The target was a carrier domain-containing protein from Candidatus Gottesmanbacteria.

Target sequence: MNNLGSIKNIISEQFGVSDNIIEPDAKLASDLNLTQLEIIDILTILSRKLKFALPDNIDIESIKSVSDIQNLIEENSEDL

Starting minibinder sequence: MSDEEAVRRNGKLIERISRRLREEGASEEERRMILRLMVAAFFAMLREVAARRGISFEELLAEVAAQDPELRRIIEEVQ

Backbone model:
């Protein structure tokens, strides 16, 4: 499953980050200058757009890179 | 960015997201769950700020809530 395009679109649209630096290994705080609350905002938008449920026990400190967002989506989406 | 600016910006972000979720038709249960995550992250930030200022978390939260009644209502709703 490839959700990187959706992640890039939302981060670039909401926070003005250039698409070309939004890569799986990019660090959300240090590379993209996002706060923990901004990361939760991104996850919320993604959960509604991609139709997955955000777990209420999320360890937000563990969500540090774009790939961590990808993994969260995969873990909380049903395999189809 | 100063601690005071960070607190203000993140409080306003919580308010904006609460309004957006209602405008988008999210269920109240989903909205409250998301706001609990945001409030938990906000409280973690406030604890760090309070420690740097040498005041209690409760004292800082009271100051913030006094200055932002909408944020206070959201916090009370999800507690």
């Amino acid at each position: 499953m490839n959700n990187l395009g959706s992640i890039k679109n939302i981060i670039s649209e909401q926070f003005g980050v250039s698409d070309n630096i939004i890569e799986p290994d990019a660090k959300l705080a240090s590379d993209l200058n996002l706060t923990q609350l901004e990361i939760i905002d991104i996850l919320t938008i993604l959960s509604r757009k991609l139709k997955f449920a955000l777990p209420d026990n999320i360890d937000i400190e563990s969500i540090k890179s774009v790939s961590d967002i990808q993994n969260l989506i995969e873990e909380n989406s049903e395999d189809l | 960015m100063s601690d005071e600016e960070a607190v203000r910006r993140n409080g306003k972000l919580i308010e904006r997201i609460s309004r957006r979720l209602r405008e988008e038709g999210a269920s109240e249960e989903e909205r409250r769950m998301i706001l609990r995550l945001m409030v938990a992250a906000f409280f973690a930030m406030l604890r760090e700020v309070a420690a740097r200022r040498g005041i209690s978390f409760e004292e800082l939260l009271a100051e913030v809530a006094a200055q932002d009644p909408e944020l206070r209502r959201i916090i009370e709703e999800v507690q």

All structures and outcomes described here came from computational prediction, and no affinity was measured.

The first variant, p.Leu13Arg/p.Leu37Ala/p.Met38Glu, altered three hydrophobic binder residues. Leu13 had rested against target Leu37 and Glu38, the binder's own Leu37 against target Ile58, and Met38 against target Leu37 and Ile40. It ranked far lower than the starting design, which remained the incumbent. The binder adopted a different pose in which none of the new residues held a steady contact, probably because so much nonpolar surface was removed at once.

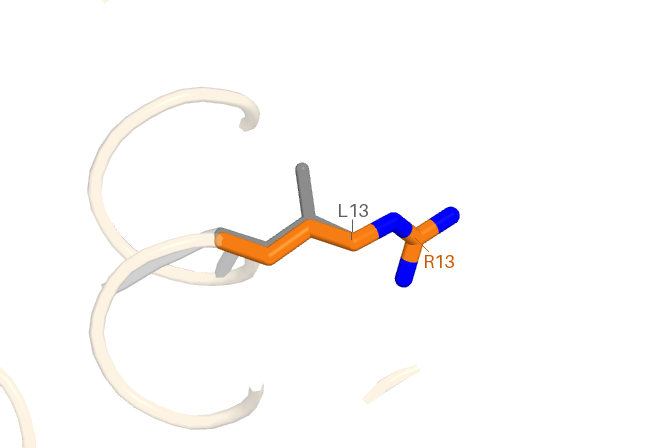
The p.Leu13Arg site with the old binder laid onto the new pose, the old side chain gray and the new one orange; no target residue (blue in these close-ups) lies near enough to be drawn. Throughout, dashed lines are the polar contacts of just the one model drawn; the description keeps to bonds found in a majority of the models.

In p.Ile17Leu/p.Arg53Glu, the outgoing binder Ile17 had lain against target Asp41, while Arg53 had no stable partner on the target. The pair was predicted to boost binding and became the incumbent. Leu17 leaned on target Thr44 instead, and Glu53 stayed out of the interface. Either the shifted packing or the charge reversal could have been responsible.

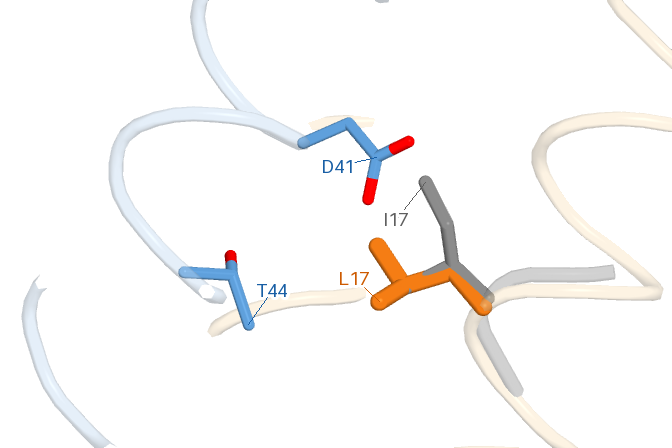
The p.Ile17Leu substitution beside target Asp41 and Thr44.

Next came p.Leu13His/p.Met38Ser. In the incumbent, Leu13 touched target Leu37, Glu38 and Asp41, and Met38 covered target Leu37 and Ile40. The variant ranked much lower. His13 hydrogen-bonded to target Asp41, but Ser38 only grazed the methionine's partners, and binder Ala41 and Phe42 both lost hold of target Leu37. The added hydrogen bond apparently could not make up for uncovering that leucine.

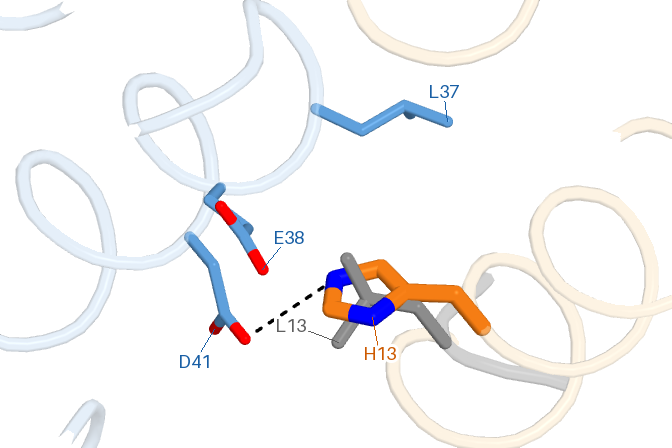
The p.Leu13His substitution with target Leu37, Glu38 and Asp41.

The variant p.Glu24Ala/p.Ala26Asp changed the end of the binder's first helix and the following loop. Glu24 had engaged target Arg48 through a salt bridge, a backbone hydrogen bond and packing, whereas Ala26 merely brushed it. Predicted binding diminished sharply, and the binder could no longer be placed with confidence. Loss of the glutamate's pairing was a plausible cause, although the new loop aspartate may also have contributed.

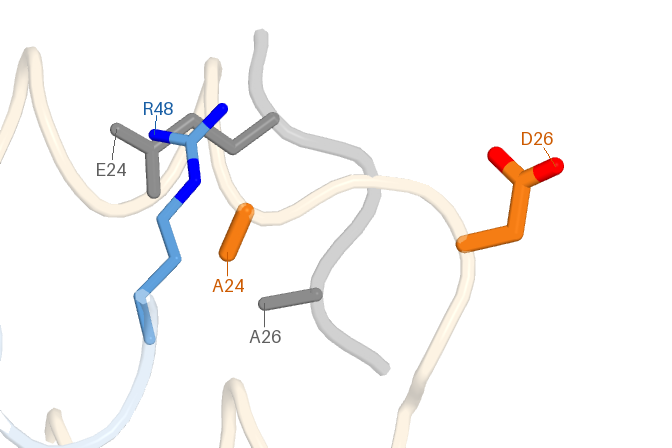
The p.Glu24Ala/p.Ala26Asp substitutions near target Arg48.

With p.Ile14Leu/p.Ala26Gly/p.Met38Glu, the binder exchanged Ile14, which contacted target Leu37, Ala26 at the fringe of target Arg48, and Met38, which met target Leu37 and Ile40. This combination ranked far below the incumbent. Neither Leu14 nor Gly26 kept a steady contact, and binder Leu17 and Ile34 came away from target Thr44. Glu38 still reached the methionine's partners, but a carboxylate against two aliphatic side chains was probably costly, whatever the other substitutions did.

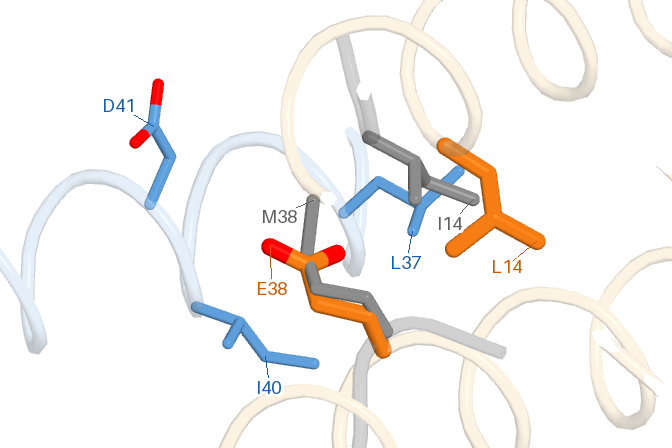
The p.Met38Glu and p.Ile14Leu substitutions with target Leu37, Ile40 and Asp41.

The single substitution p.Phe42Arg replaced an aromatic ring on the binder's second helix that had rested on target Leu37. It was predicted to diminish binding greatly. Arg42 found no lasting partner, and binder Met38 also slipped off target Leu37, although Arg20 gained a hydrogen bond to target Thr44. A charged side chain seemed to disrupt the nonpolar cluster around the target leucine.

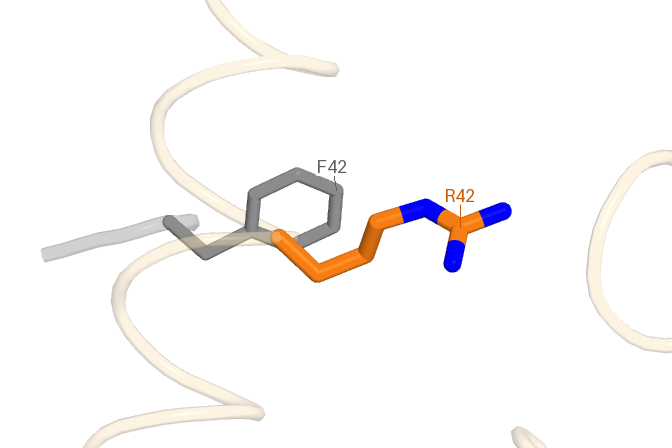
The p.Phe42Arg site with the old binder laid onto the new pose and no target residue close enough to show.

Binder Asn10, another neighbor of target Leu37, was lengthened in p.Asn10Lys. The ranking hardly moved, and the incumbent was kept. Lys10 lay against target Thr35 as well as Leu37, while binder Leu13 lost contact with target Glu38, so the gain and loss may have canceled.

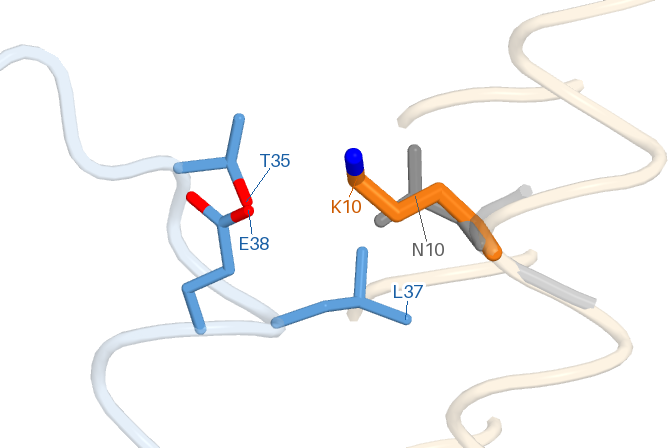
The p.Asn10Lys substitution with target Thr35, Leu37 and Glu38.

The variant p.Leu17Ile/p.Glu24Asp/p.Ala41Val restored the original residue at position 17 and made two conservative changes. Binder Leu17 had touched target Thr44, Glu24 had been paired with target Arg48, and Ala41 had sat against target Leu37. It ranked higher, and all three substitutions were carried forward.

Ile17 returned to target Asp41, Asp24 made only glancing contact with target Arg48, and Val41 stayed on target Leu37. Elsewhere, binder Arg20 formed a hydrogen bond to target Thr44 and Ile34 reached target Leu54, while Phe42 left target Leu37. The larger valine may have filled the interface better, but its contribution was not isolated. The full salt bridge from position 24 was evidently dispensable in this setting.

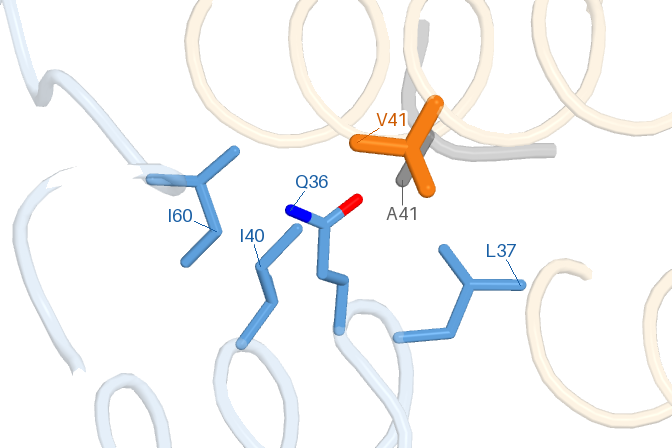
The p.Ala41Val substitution with target Gln36, Leu37, Ile40 and Ile60.

In p.Met38Arg, the binder methionine lying across target Leu37 and Ile40 was changed on its own. The result was a far lower rank, with no reliable placement of the binder. Together with the glutamate and serine variants, this suggested that the site needed a sizable nonpolar side chain and accepted neither charge.

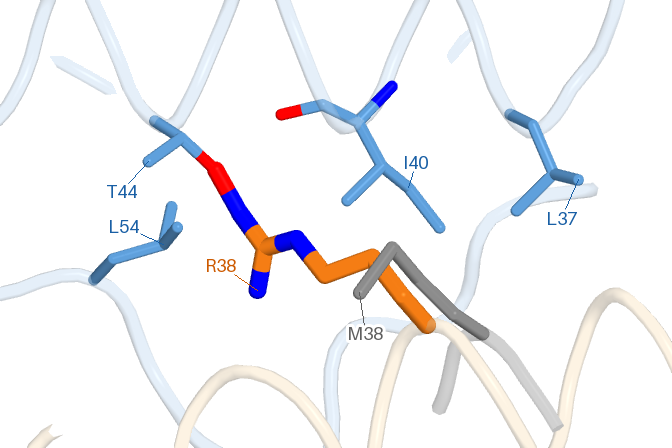
The p.Met38Arg substitution with target Leu37, Ile40, Thr44 and Leu54.

The substitution p.Ala26Val enlarged the binder loop residue that had just skimmed target Arg48. Predicted binding was essentially unchanged, and alanine was retained. Val26 made no steady contact, although binder Asp24 now formed a salt bridge with target Arg48. The loop position appeared to be peripheral, and the added ion pair brought no evident benefit.

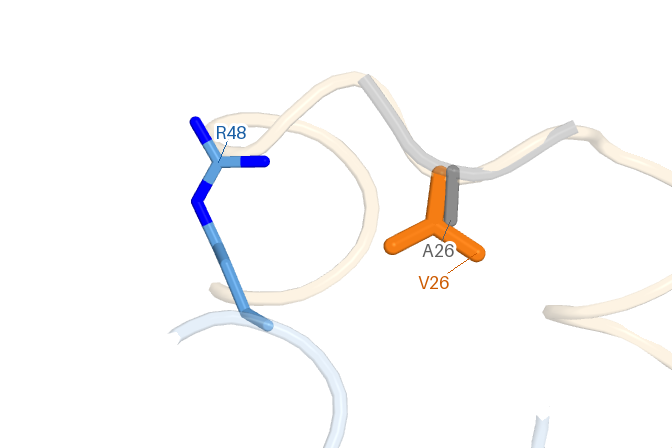
The p.Ala26Val substitution near target Arg48.

In p.Glu30Asp/p.Leu37Ile, binder Glu30 had been in faint contact with target Ser47 and Arg48, and binder Leu37 had nestled against target Ile40 and Ile58. The pair ranked far lower than the incumbent. Asp30 lost its slight hold, and Ile37 kept both partners. Binder Val41 gained target Gln36 and Ile40, but Met33 and Ile34 both left target Leu54. The β-branched isoleucine may have tilted the second helix away from that loop residue, though the shorter acid could not be excluded as a cause.

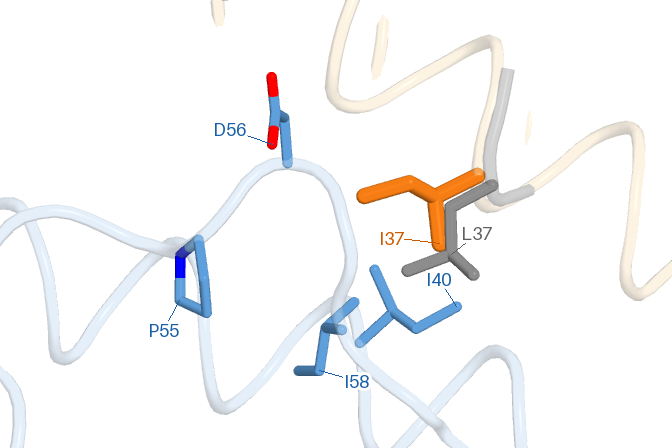
The p.Leu37Ile substitution with target Ile40, Pro55, Asp56 and Ile58.

Binder Ile34, which spanned target Thr44 and Leu54, was the subject of p.Ile34Ser. A steep fall in predicted binding followed, and no dependable pose emerged. A small polar serine presumably left a gap where the isoleucine had linked the target's helix to its adjoining loop.

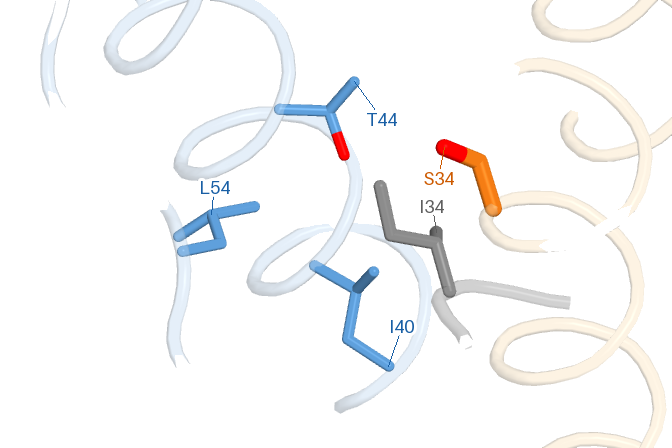
The p.Ile34Ser substitution with target Ile40, Thr44 and Leu54.

Its neighbor was changed in p.Met33Tyr; binder Met33 had lain along target Leu54, Pro55 and Asp56. This variant ranked much lower. Tyr33 hydrogen-bonded to the backbone of target Pro55 and Asp56 and pressed against Asp56, but no longer packed on Leu54. The flexible methionine probably fitted this loop better than a rigid ring, despite the ring's polar contacts.

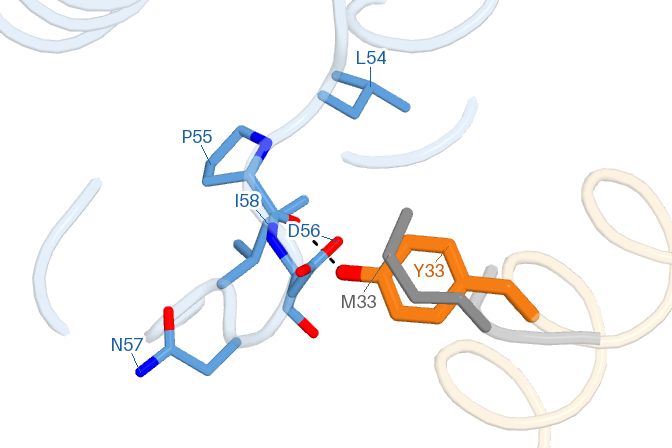
The p.Met33Tyr substitution with target Leu54, Pro55, Asp56, Asn57 and Ile58.

The variant p.Asp24Asn/p.Glu30His/p.Ile34Leu removed two acids from the binder, Asp24 at the edge of target Arg48 and Glu30 at the edge of Ser47 and Arg48. It also reshaped Ile34, the partner of target Thr44 and Leu54. It was predicted to diminish binding and was not adopted.

Asn24 hydrogen-bonded to the backbone of target Thr44 and lay against Arg48, while His30 made hydrogen bonds to target Asp56 and the Leu54 backbone. Leu34, however, moved to target Ile58, binder Met33 left target Leu54, and binder Arg20 lost its hydrogen bond to target Thr44. The new polar contacts seemingly did not repay these losses, though no single substitution could be blamed.

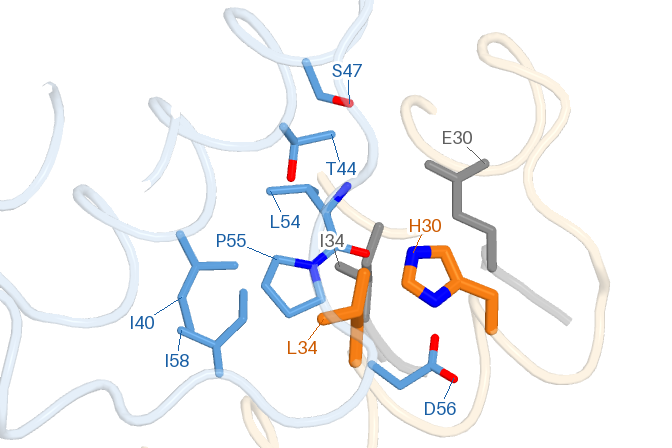
The p.Ile34Leu and p.Glu30His substitutions with target Ile40, Thr44, Ser47 and the Leu54–Ile58 loop.

In p.Ile34His, an imidazole took the place of the binder isoleucine between target Thr44 and Leu54. It ranked far beneath the incumbent. His34 touched the same two residues and binder Val41 gained target Ile40 and Ile60, yet binder Met33 again left target Leu54 and Arg20 lost its bond to target Thr44. Taken with serine and leucine, this implied that both the shape and the nonpolar character of isoleucine mattered.

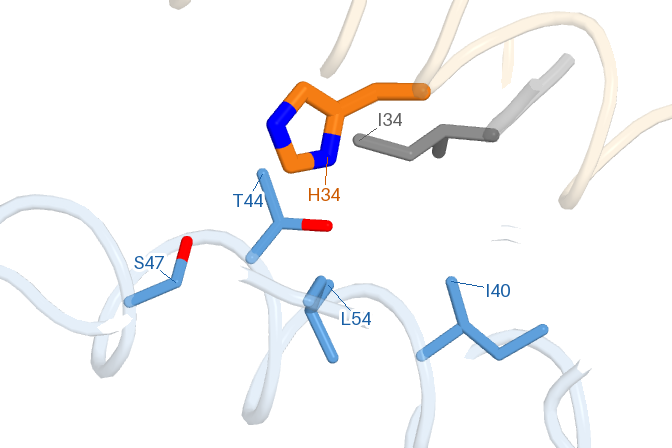
The p.Ile34His substitution with target Ile40, Thr44, Ser47 and Leu54.

The substitution p.Leu13Tyr put an aromatic ring where binder Leu13 had met target Leu37 and Glu38. It was predicted to boost binding, and the variant became the incumbent. Tyr13 kept both contacts and extended to target Asp41, with which it formed a hydrogen bond, while binder Val41 gained target Gln36. Tyrosine probably suited this mixed surface because its ring could cover the leucine while its hydroxyl served the acid.

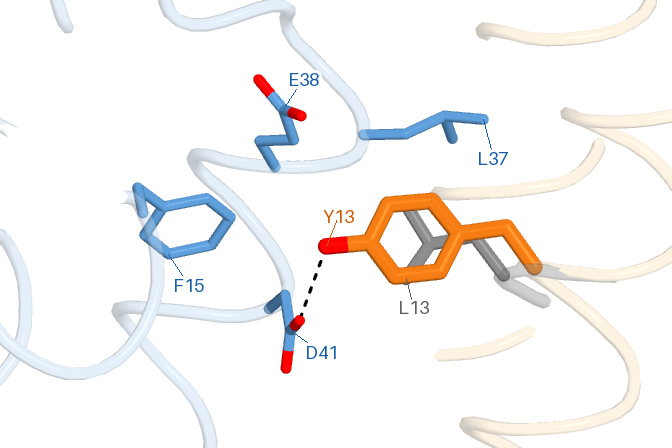
The p.Leu13Tyr substitution with target Phe15, Leu37, Glu38 and Asp41.

That tyrosine, with its packing on target Leu37, Glu38 and Asp41 and its hydrogen bond to Asp41, was in turn replaced in p.Tyr13His. The rank dropped a long way. His13 reproduced all these interactions, so its own contacts did not explain the result. Binder Arg20 did lose its hydrogen bond to target Thr44, and the smaller, more polar ring may have shielded the target leucine less well.

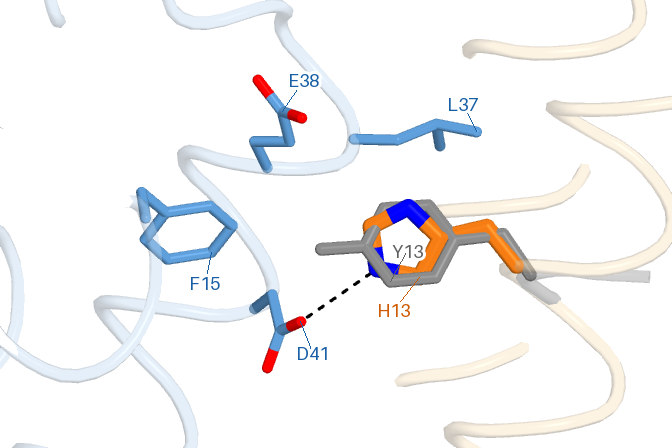
The p.Tyr13His substitution with target Phe15, Leu37, Glu38 and Asp41.

In p.Asn10Ala/p.Met33Glu/p.Val41Glu, binder Asn10 had touched target Leu37, Met33 had touched target Leu54 and Asp56, and Val41 had touched target Gln36 and Leu37. Together the substitutions were predicted to diminish binding severely. Ala10 scarcely reached target Leu37, Glu33 sat close to the like-charged target Asp56, and Glu41 lay against target Gln36, Ile40 and Ile60. Charge repulsion and an acid on a nonpolar patch were both likely penalties.

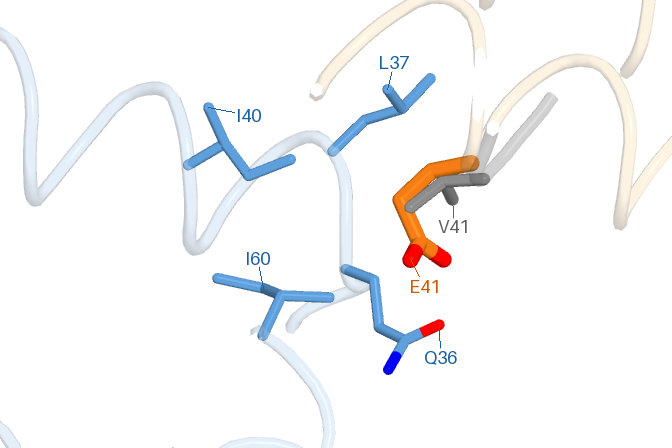
The p.Val41Glu substitution with target Gln36, Leu37, Ile40 and Ile60.

The variant p.Asn10Tyr introduced a ring in place of the binder asparagine beside target Leu37. It ranked lower, and Asn10 was retained. Tyr10 rested on the same leucine and gained no other partner, leaving the decline unexplained by contacts. Since lysine had been tolerated, rigid bulk may have been the difficulty.

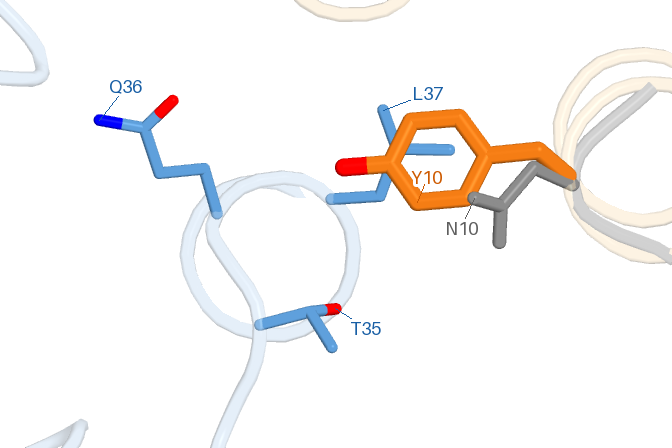
The p.Asn10Tyr substitution with target Thr35, Gln36 and Leu37.

The best design overall carried p.Leu13Tyr/p.Glu24Asp/p.Ala41Val/p.Arg53Glu relative to the start. It ranked far higher than the starting design, and its interface was predicted with confidence.

Final sequence: MSDEEAVRRNGKYIERISRRLREDGASEEERRMILRLMVAVFFAMLREVAAREGISFEELLAEVAAQDPELRRIIEEVQ

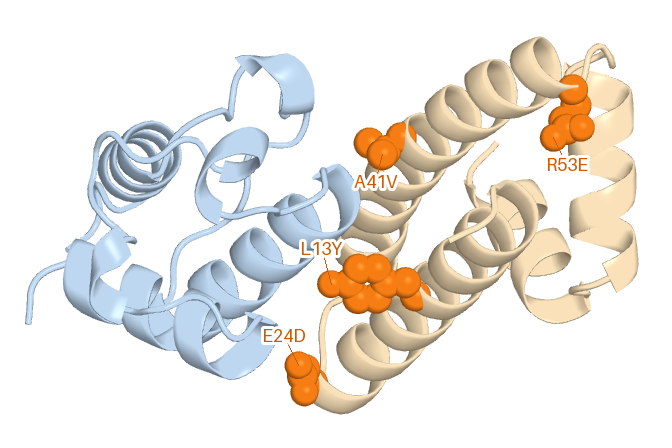
The final complex, with the target pale blue, the binder pale orange and the side chains that differ from the start as orange spheres.

For this target, the predictions favored a close-fitting hydrophobic face on the binder's second helix. Met38 and Val41 covered target Leu37, aided by Asn10, Tyr13 and Ile14 from the first helix, while binder Met38 and Leu37 shared target Ile40. Ile34 bridged target Thr44 and Leu54, and binder Met33 and Leu37 held the target loop from Leu54 to Ile58. Beside this core, the preferred residues were a tyrosine at binder position 13 and an arginine at 20, both engaging target Asp41, with Ile17 packed alongside and Arg20 also bonding to target Thr44. An acid at position 24 faced target Arg48, although it did not need a persistent salt bridge. Positions 10 and 26 tolerated lysine and valine, respectively, without gain.

The predictions disfavored charge at binder positions 38 and 42, polar replacements for Ile34, histidine at 13 and tyrosine at 10 or 33. Acids at 33 and 41, and even isomeric swaps at 14, 34 and 37, also warranted caution, although these were tested only in combination. In general, extra hydrogen bonds were favored only when the nonpolar packing on target Leu37 and Leu54 was preserved.